# Single substitutions in a minibinder against a DUF3303 protein

The target was a DUF3303 domain-containing protein from Desulfobotulus, or possibly one domain of it.

Target sequence: MQNIEIIRICAFNEASREEAVIKAREVIETCHNGGEGVAIWTSTDQSTDMLILLKRKGDIPIKSYSMEGLQIADYFSRFGWISHSLWQDIAPMEEKTSG

Starting binder sequence: MSALDELEELARRGRVPVDELRAVLERARAEGVHVMGPDNLEPGEYQVVPLEADDGTPLFALRARRRTAAGRERTVTYYVGPRFPFQ

All structures and binding outcomes described here were computed, and none was measured by experiment.

## 1. M36L

The first mutant of the starting design carried M36L, at a binder loop residue that rested against target D74. Predicted affinity fell sharply, and the starting design remained the current lead. The complex could not be modelled with confidence. Leucine is similarly hydrophobic, but may lack the reach and flexibility of unbranched methionine.

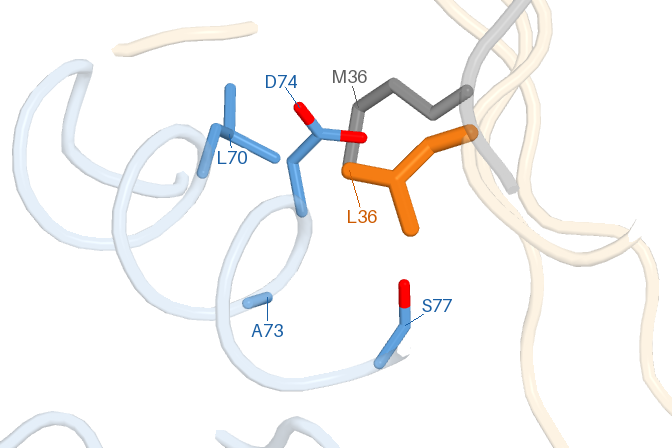
M36L near target L70, A73, D74 and S77, with the old side chain in gray, the new one in orange and target residues in blue. In every panel, a dashed line is a polar contact in that particular model; a bond that most other predictions lack is treated as absent in the text.

## 2. A70R

A70R lengthened a binder loop residue that lay against target Q46. The substitution was predicted to weaken binding and was dropped. No reliable placement of the binder emerged, so the cause is uncertain, though this loop may accommodate a long, positive side chain poorly.

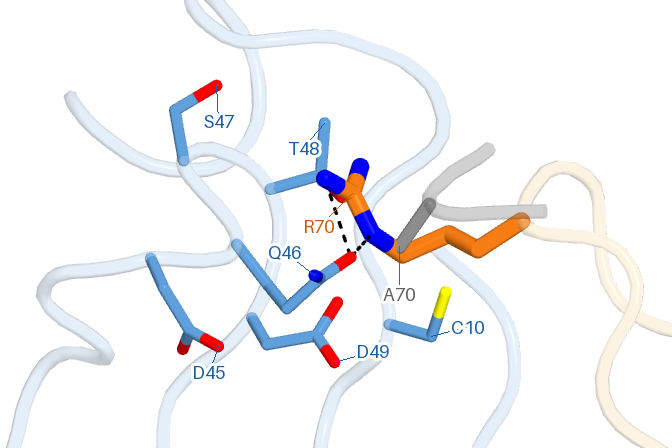
A70R with target C10 and the stretch from D45 to D49.

## 3. F86Y

F86Y added a hydroxyl to a ring near the binder's C-terminus that contacted target L70. Predicted affinity rose, and this mutant became the current lead. Y86 itself kept no consistent contact with the target. Binder Y79 gained packing with target A73, while binder E52 lost its backbone hydrogen bond to target Y65. The benefit may have been indirect, as the contacts do not readily explain it.

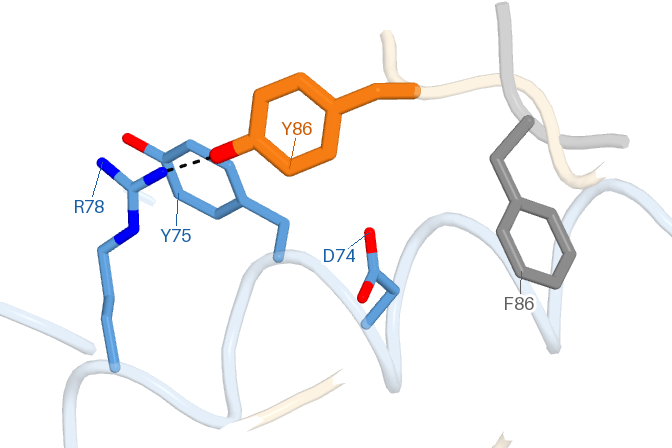
F86Y near target D74, Y75 and R78, with the old binder superimposed on the new pose.

## 4. D55S

In the F86Y background, D55S shortened and neutralized a binder loop residue that touched target M67. The mutant was far inferior by the score and was discarded. Its binding mode was uncertain. Aspartate often stabilizes turns, so it may have held this loop in shape.

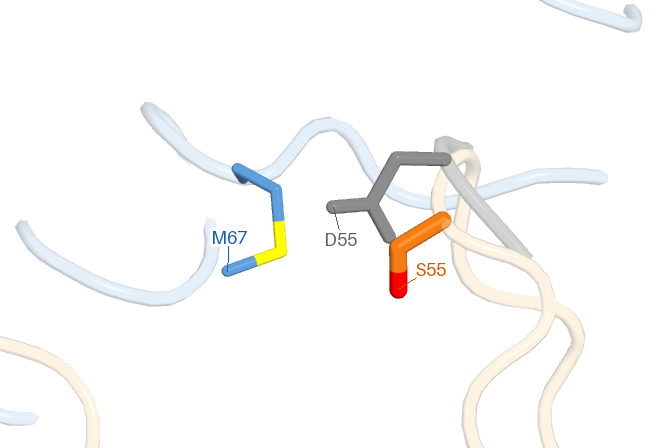
D55S beside target M67.

## 5. Y78R

Y78R replaced an aromatic residue in the binder's third strand that leaned on target W81. This mutant was superior by the score, making F86Y+Y78R the current lead. Binder R78 had no persistent target contact. However, binder T77 now packed against target I82 and binder Y86 reached target Q71, while binder P85 left target M67. Removing the ring may have let the neighbouring strand settle more closely against the target.

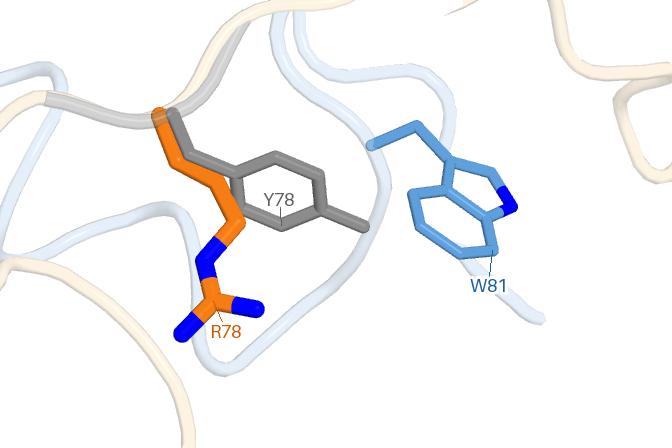
Y78R beside target W81.

## 6. A70K

A70K placed lysine at the binder alanine adjoining target Q46. Predicted affinity fell steeply, and the current lead was retained. K70 contacted target Q46 and T48 and hydrogen-bonded to target S47. Elsewhere, binder R74 lost its hydrogen bond to target Q46, binder D54 its salt bridge to target R56, and binder T77 its packing with target I82. Together with A70R, this suggested that a long cationic residue here disturbs the wider fit.

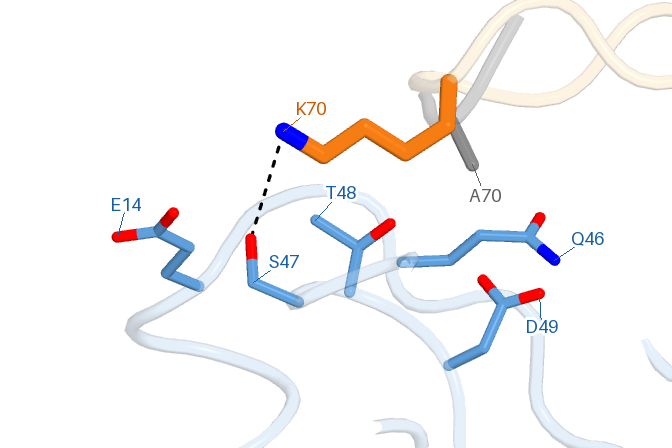
A70K with target E14, Q46, S47, T48 and D49.

## 7. E42I

E42I made a binder loop residue lying against target W81 hydrophobic. It was predicted to weaken binding greatly and was not kept. I42 still touched the tryptophan, but binder T68, A69 and A70 parted from target C10, T48 and Q46, respectively. Glutamate's charge or flexibility may help position that nearby binder segment.

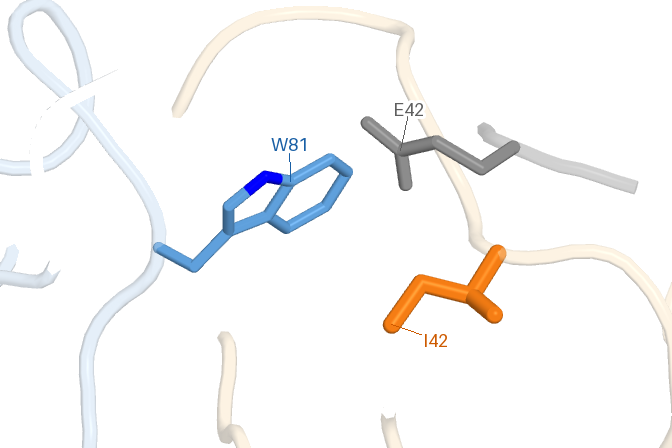
E42I beside target W81.

## 8. R66D

R66D reversed the charge of a residue in the binder's second strand that packed against target W81. Predicted affinity dropped markedly, so arginine stayed. The model gave no dependable arrangement of the two chains. Arginine can lie across an indole ring and offer a cation–π interaction, which short, negative aspartate presumably could not replace.

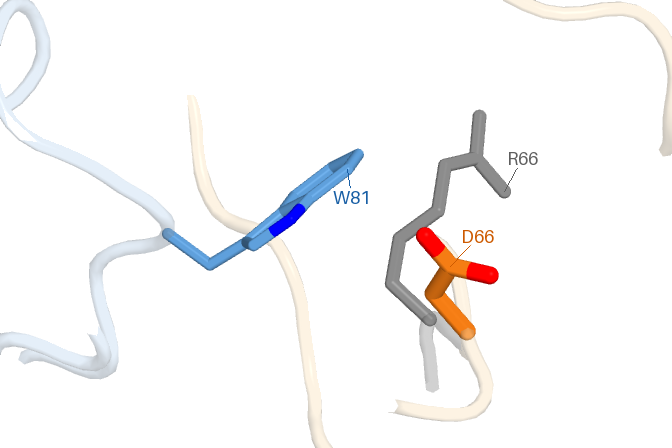
R66D beside target W81.

## 9. R72Q

R72Q removed the charge from a residue in the binder's third strand that contacted target Q46. The mutant was inferior by the score and was set aside. Q72 only grazed Q46, and binder T77 and Y79 lost their packing with target I82 and Y65, respectively. Arginine's length, and perhaps its attraction to nearby target aspartates, may suit this site better.

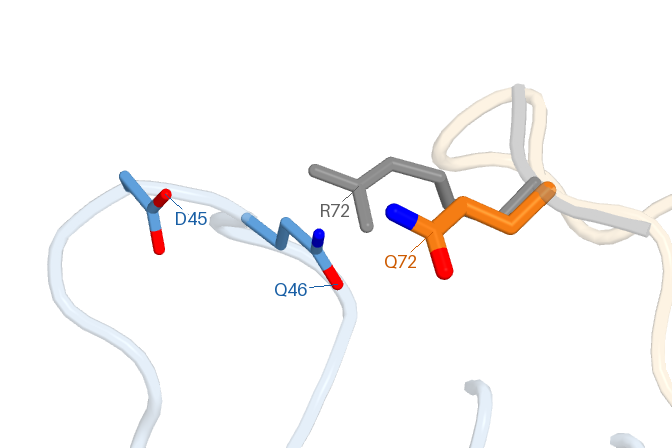
R72Q with target D45 and Q46.

## 10. R74F

R74F altered a binder strand residue that formed a salt bridge with target D49 and a hydrogen bond with target Q46, while lying against the like-charged target R8. Predicted affinity fell, leaving the current lead unchanged. F74 contacted target R8, C10, W81, I82 and S83, and binder R72 took over the bridge to D49. However, binder A69, A70 and V76 lost contact with target T48, Q46 and I82, respectively. The ring's broader packing apparently did not compensate for these losses and the missing hydrogen bond.

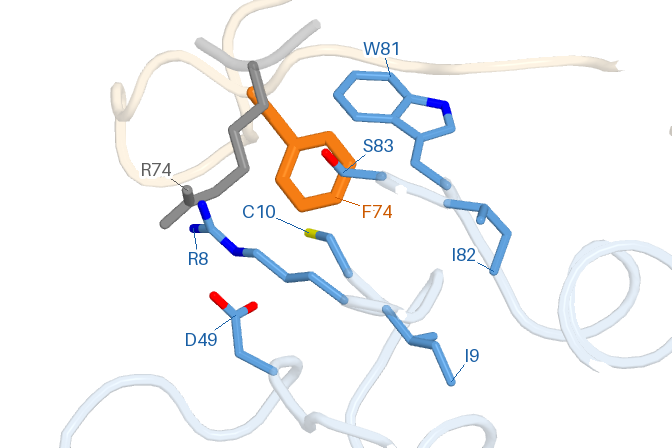
R74F with target R8, I9, C10, D49, W81, I82 and S83.

## 11. M36E

M36E introduced an acid at the binder methionine resting on target D74. It was predicted to weaken binding severely and was rejected. E36 stayed against D74, bringing like charges together, and binder D54, T77 and Y79 lost interactions with target R56, I82 and Y65, respectively. Repulsion probably contributed, but neutral leucine had also fared badly, suggesting a need for both methionine's shape and its lack of charge.

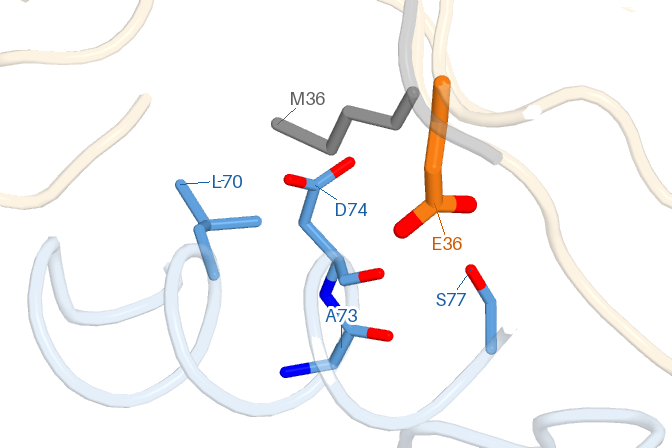
M36E with target L70, A73, D74 and S77.

## 12. F84R

F84R replaced a binder loop residue whose ring covered M67, L70 and Q71 on a target helix. The mutant proved inferior by the score, and phenylalanine was retained. R84 merely brushed Q71. Binder A53 also left target M67, and the interactions of binder D54 with target R56 and binder T77 with target I82 disappeared. A charged side chain was probably a poor cover for this largely nonpolar patch.

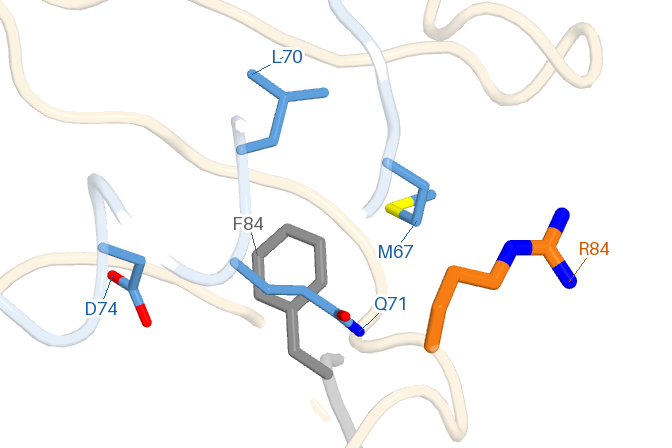
F84R with target M67, L70, Q71 and D74.

## 13. L51P

L51P put proline into the binder's first strand, where leucine contacted target Y65. Predicted affinity fell substantially, and the mutant was abandoned. P51 made no lasting target contact, and binder A53, T77 and Y79 lost packing with target M67, I82 and A73, respectively. Proline lacks a backbone amide hydrogen and has restricted geometry, so it probably distorted the strand as well as removing a hydrophobic contact.

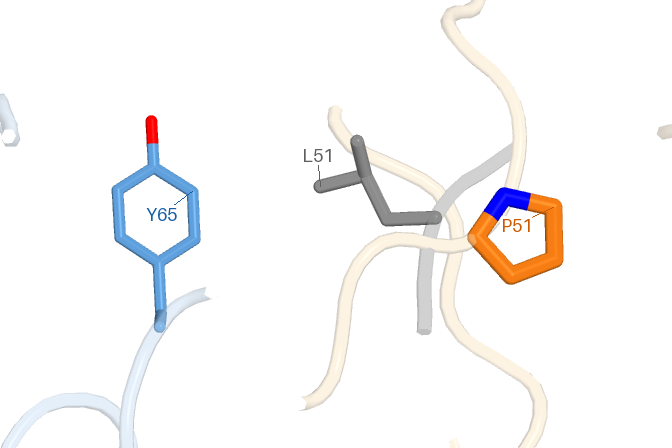
L51P beside target Y65.

## 14. R67E

R67E reversed the charge of a residue in the binder's second strand that made only glancing contact with target W81. The substitution was predicted to weaken binding and was not adopted. E67 had no stable target contact; binder M36 gained target S77, while binder T77 lost packing with target I82. These small shifts offer no clear explanation.

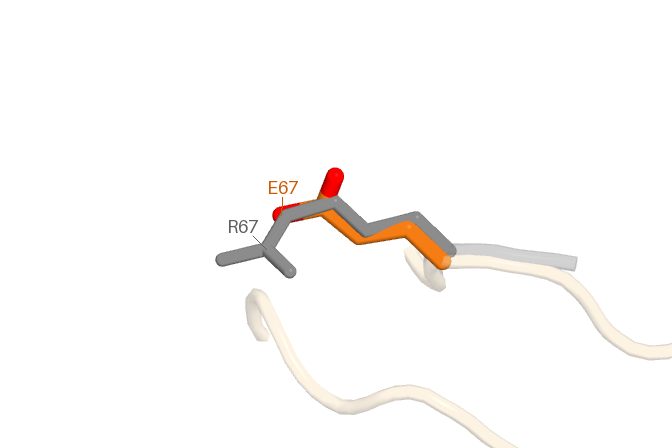
R67E, with no target residue close enough to be drawn.

## 15. E42V

E42V placed valine at the binder glutamate adjoining target W81. The mutant was much inferior by the score, and the current lead stood. V42 kept the tryptophan contact, but binder A69 left target T48, and binder V76 and T77 lost packing with target I82. As with isoleucine, a β-branched hydrophobic residue seemed able to touch W81 without supporting the surrounding interface.

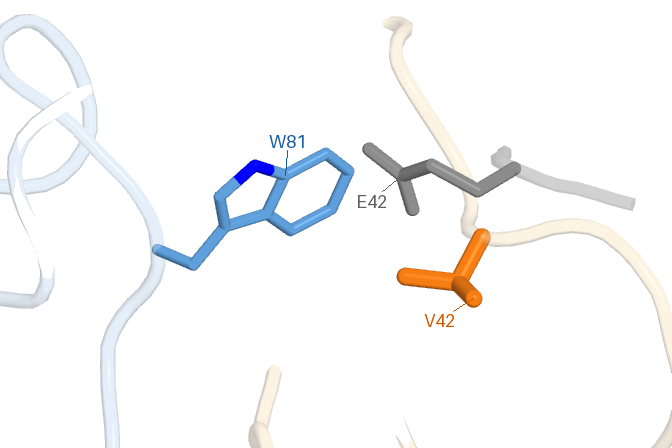
E42V beside target W81, with the old binder superimposed on the new pose.

## 16. T77F

T77F enlarged a residue in the binder's third strand that both packed against target I82 and shared a backbone hydrogen bond with it. Predicted affinity declined sharply, so threonine was kept. F77 preserved the backbone bond but lost the packing. Binder E52 regained its backbone bond to target Y65, whereas binder D55 and Y79 parted from target M67 and Y65, respectively. The ring was probably too bulky for this close strand pairing.

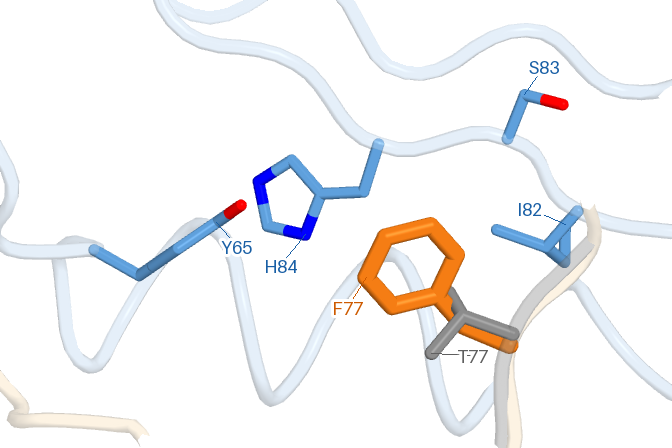
T77F with target Y65, I82, S83 and H84.

## 17. D54E

D54E lengthened a binder loop residue that formed a salt bridge with target R56, touched target Y65 and S66, and hydrogen-bonded to the backbone of target Y65 and M67. It was predicted to weaken binding considerably and was discarded. E54 kept both hydrogen bonds and contacted target I60, S66 and M67, but the salt bridge was gone. Binder E52 regained its bond to target Y65, while binder V76 and T77 lost packing with target I82, and binder F84 with target Q71. The extra methylene probably misplaced the carboxylate.

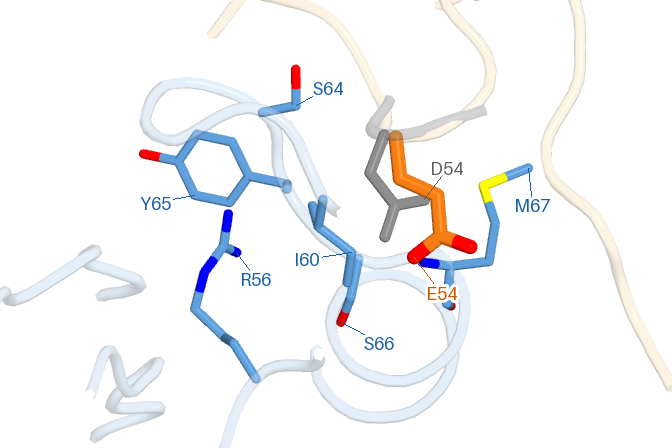
D54E with target R56, I60, S64, Y65, S66 and M67.

## 18. Y79H

Y79H changed a residue in the binder's third strand that contacted target Y65, L70, A73 and H84 and hydrogen-bonded to H84. Predicted affinity fell, and tyrosine was retained. H79 kept these interactions except that with A73. Binder M36 gained target A73 and I82, and binder E52 bonded to target Y65, but binder A53 and D55 left target M67 and binder D54 lost its bridge to target R56. The smaller, more polar ring probably filled the site less well.

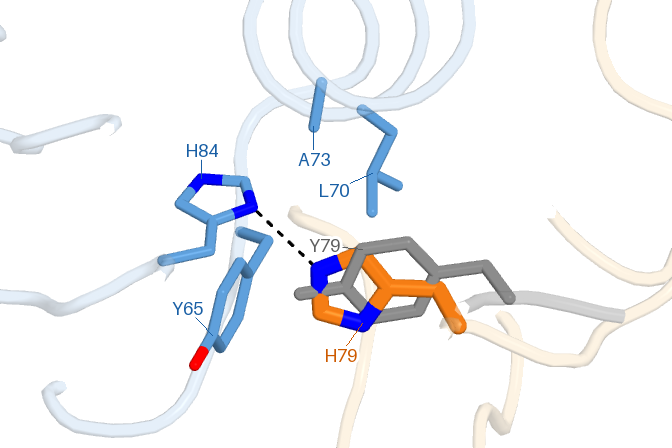
Y79H with target Y65, L70, A73 and H84.

## The final design and the target's preferences

The best design was F86Y+Y78R, which was far superior to the starting design by the score and had a confidently modelled interface. In it, binder Y86 rested against target Q71 and Y75.

Final binder sequence: MSALDELEELARRGRVPVDELRAVLERARAEGVHVMGPDNLEPGEYQVVPLEADDGTPLFALRARRRTAAGRERTVTRYVGPRFPYQ

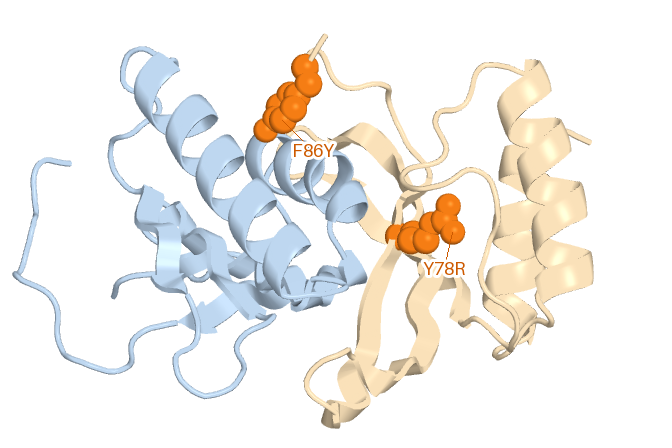
The whole final complex, with the target in pale blue, the binder in pale orange and side chains differing from the start as orange spheres.

The predictions favored a binder strand paired with target I82 and S83, with compact threonine at binder position 77. On the target's helical face, they favored large rings at binder positions 79 and 84 to cover target L70 and its neighbours, leucine at binder position 51 against target Y65, and methionine at binder position 36 beside target D74.

The polar preferences were similarly specific. Binder D54 had the length to bridge to target R56, and aspartate was also preferred at binder position 55. Binder E42 and R66 flanked target W81, while binder R72 and R74 served the target's Q46 and D49 region, with small A70 alongside. Arginine was also preferred to glutamate at binder position 67. The gains came from tyrosine at binder position 86 and arginine at 78, neither of which made a steady contact when introduced, so their effects were probably indirect.

The predictions disfavored proline in the binder's first strand, acids at binder positions 36 and 66, β-branched hydrophobic residues at 42, and bulk at 70 or 77. Even the conservative M36L and D54E carried large predicted costs, and the new local contacts of A70K and R74F did not offset losses elsewhere in the interface.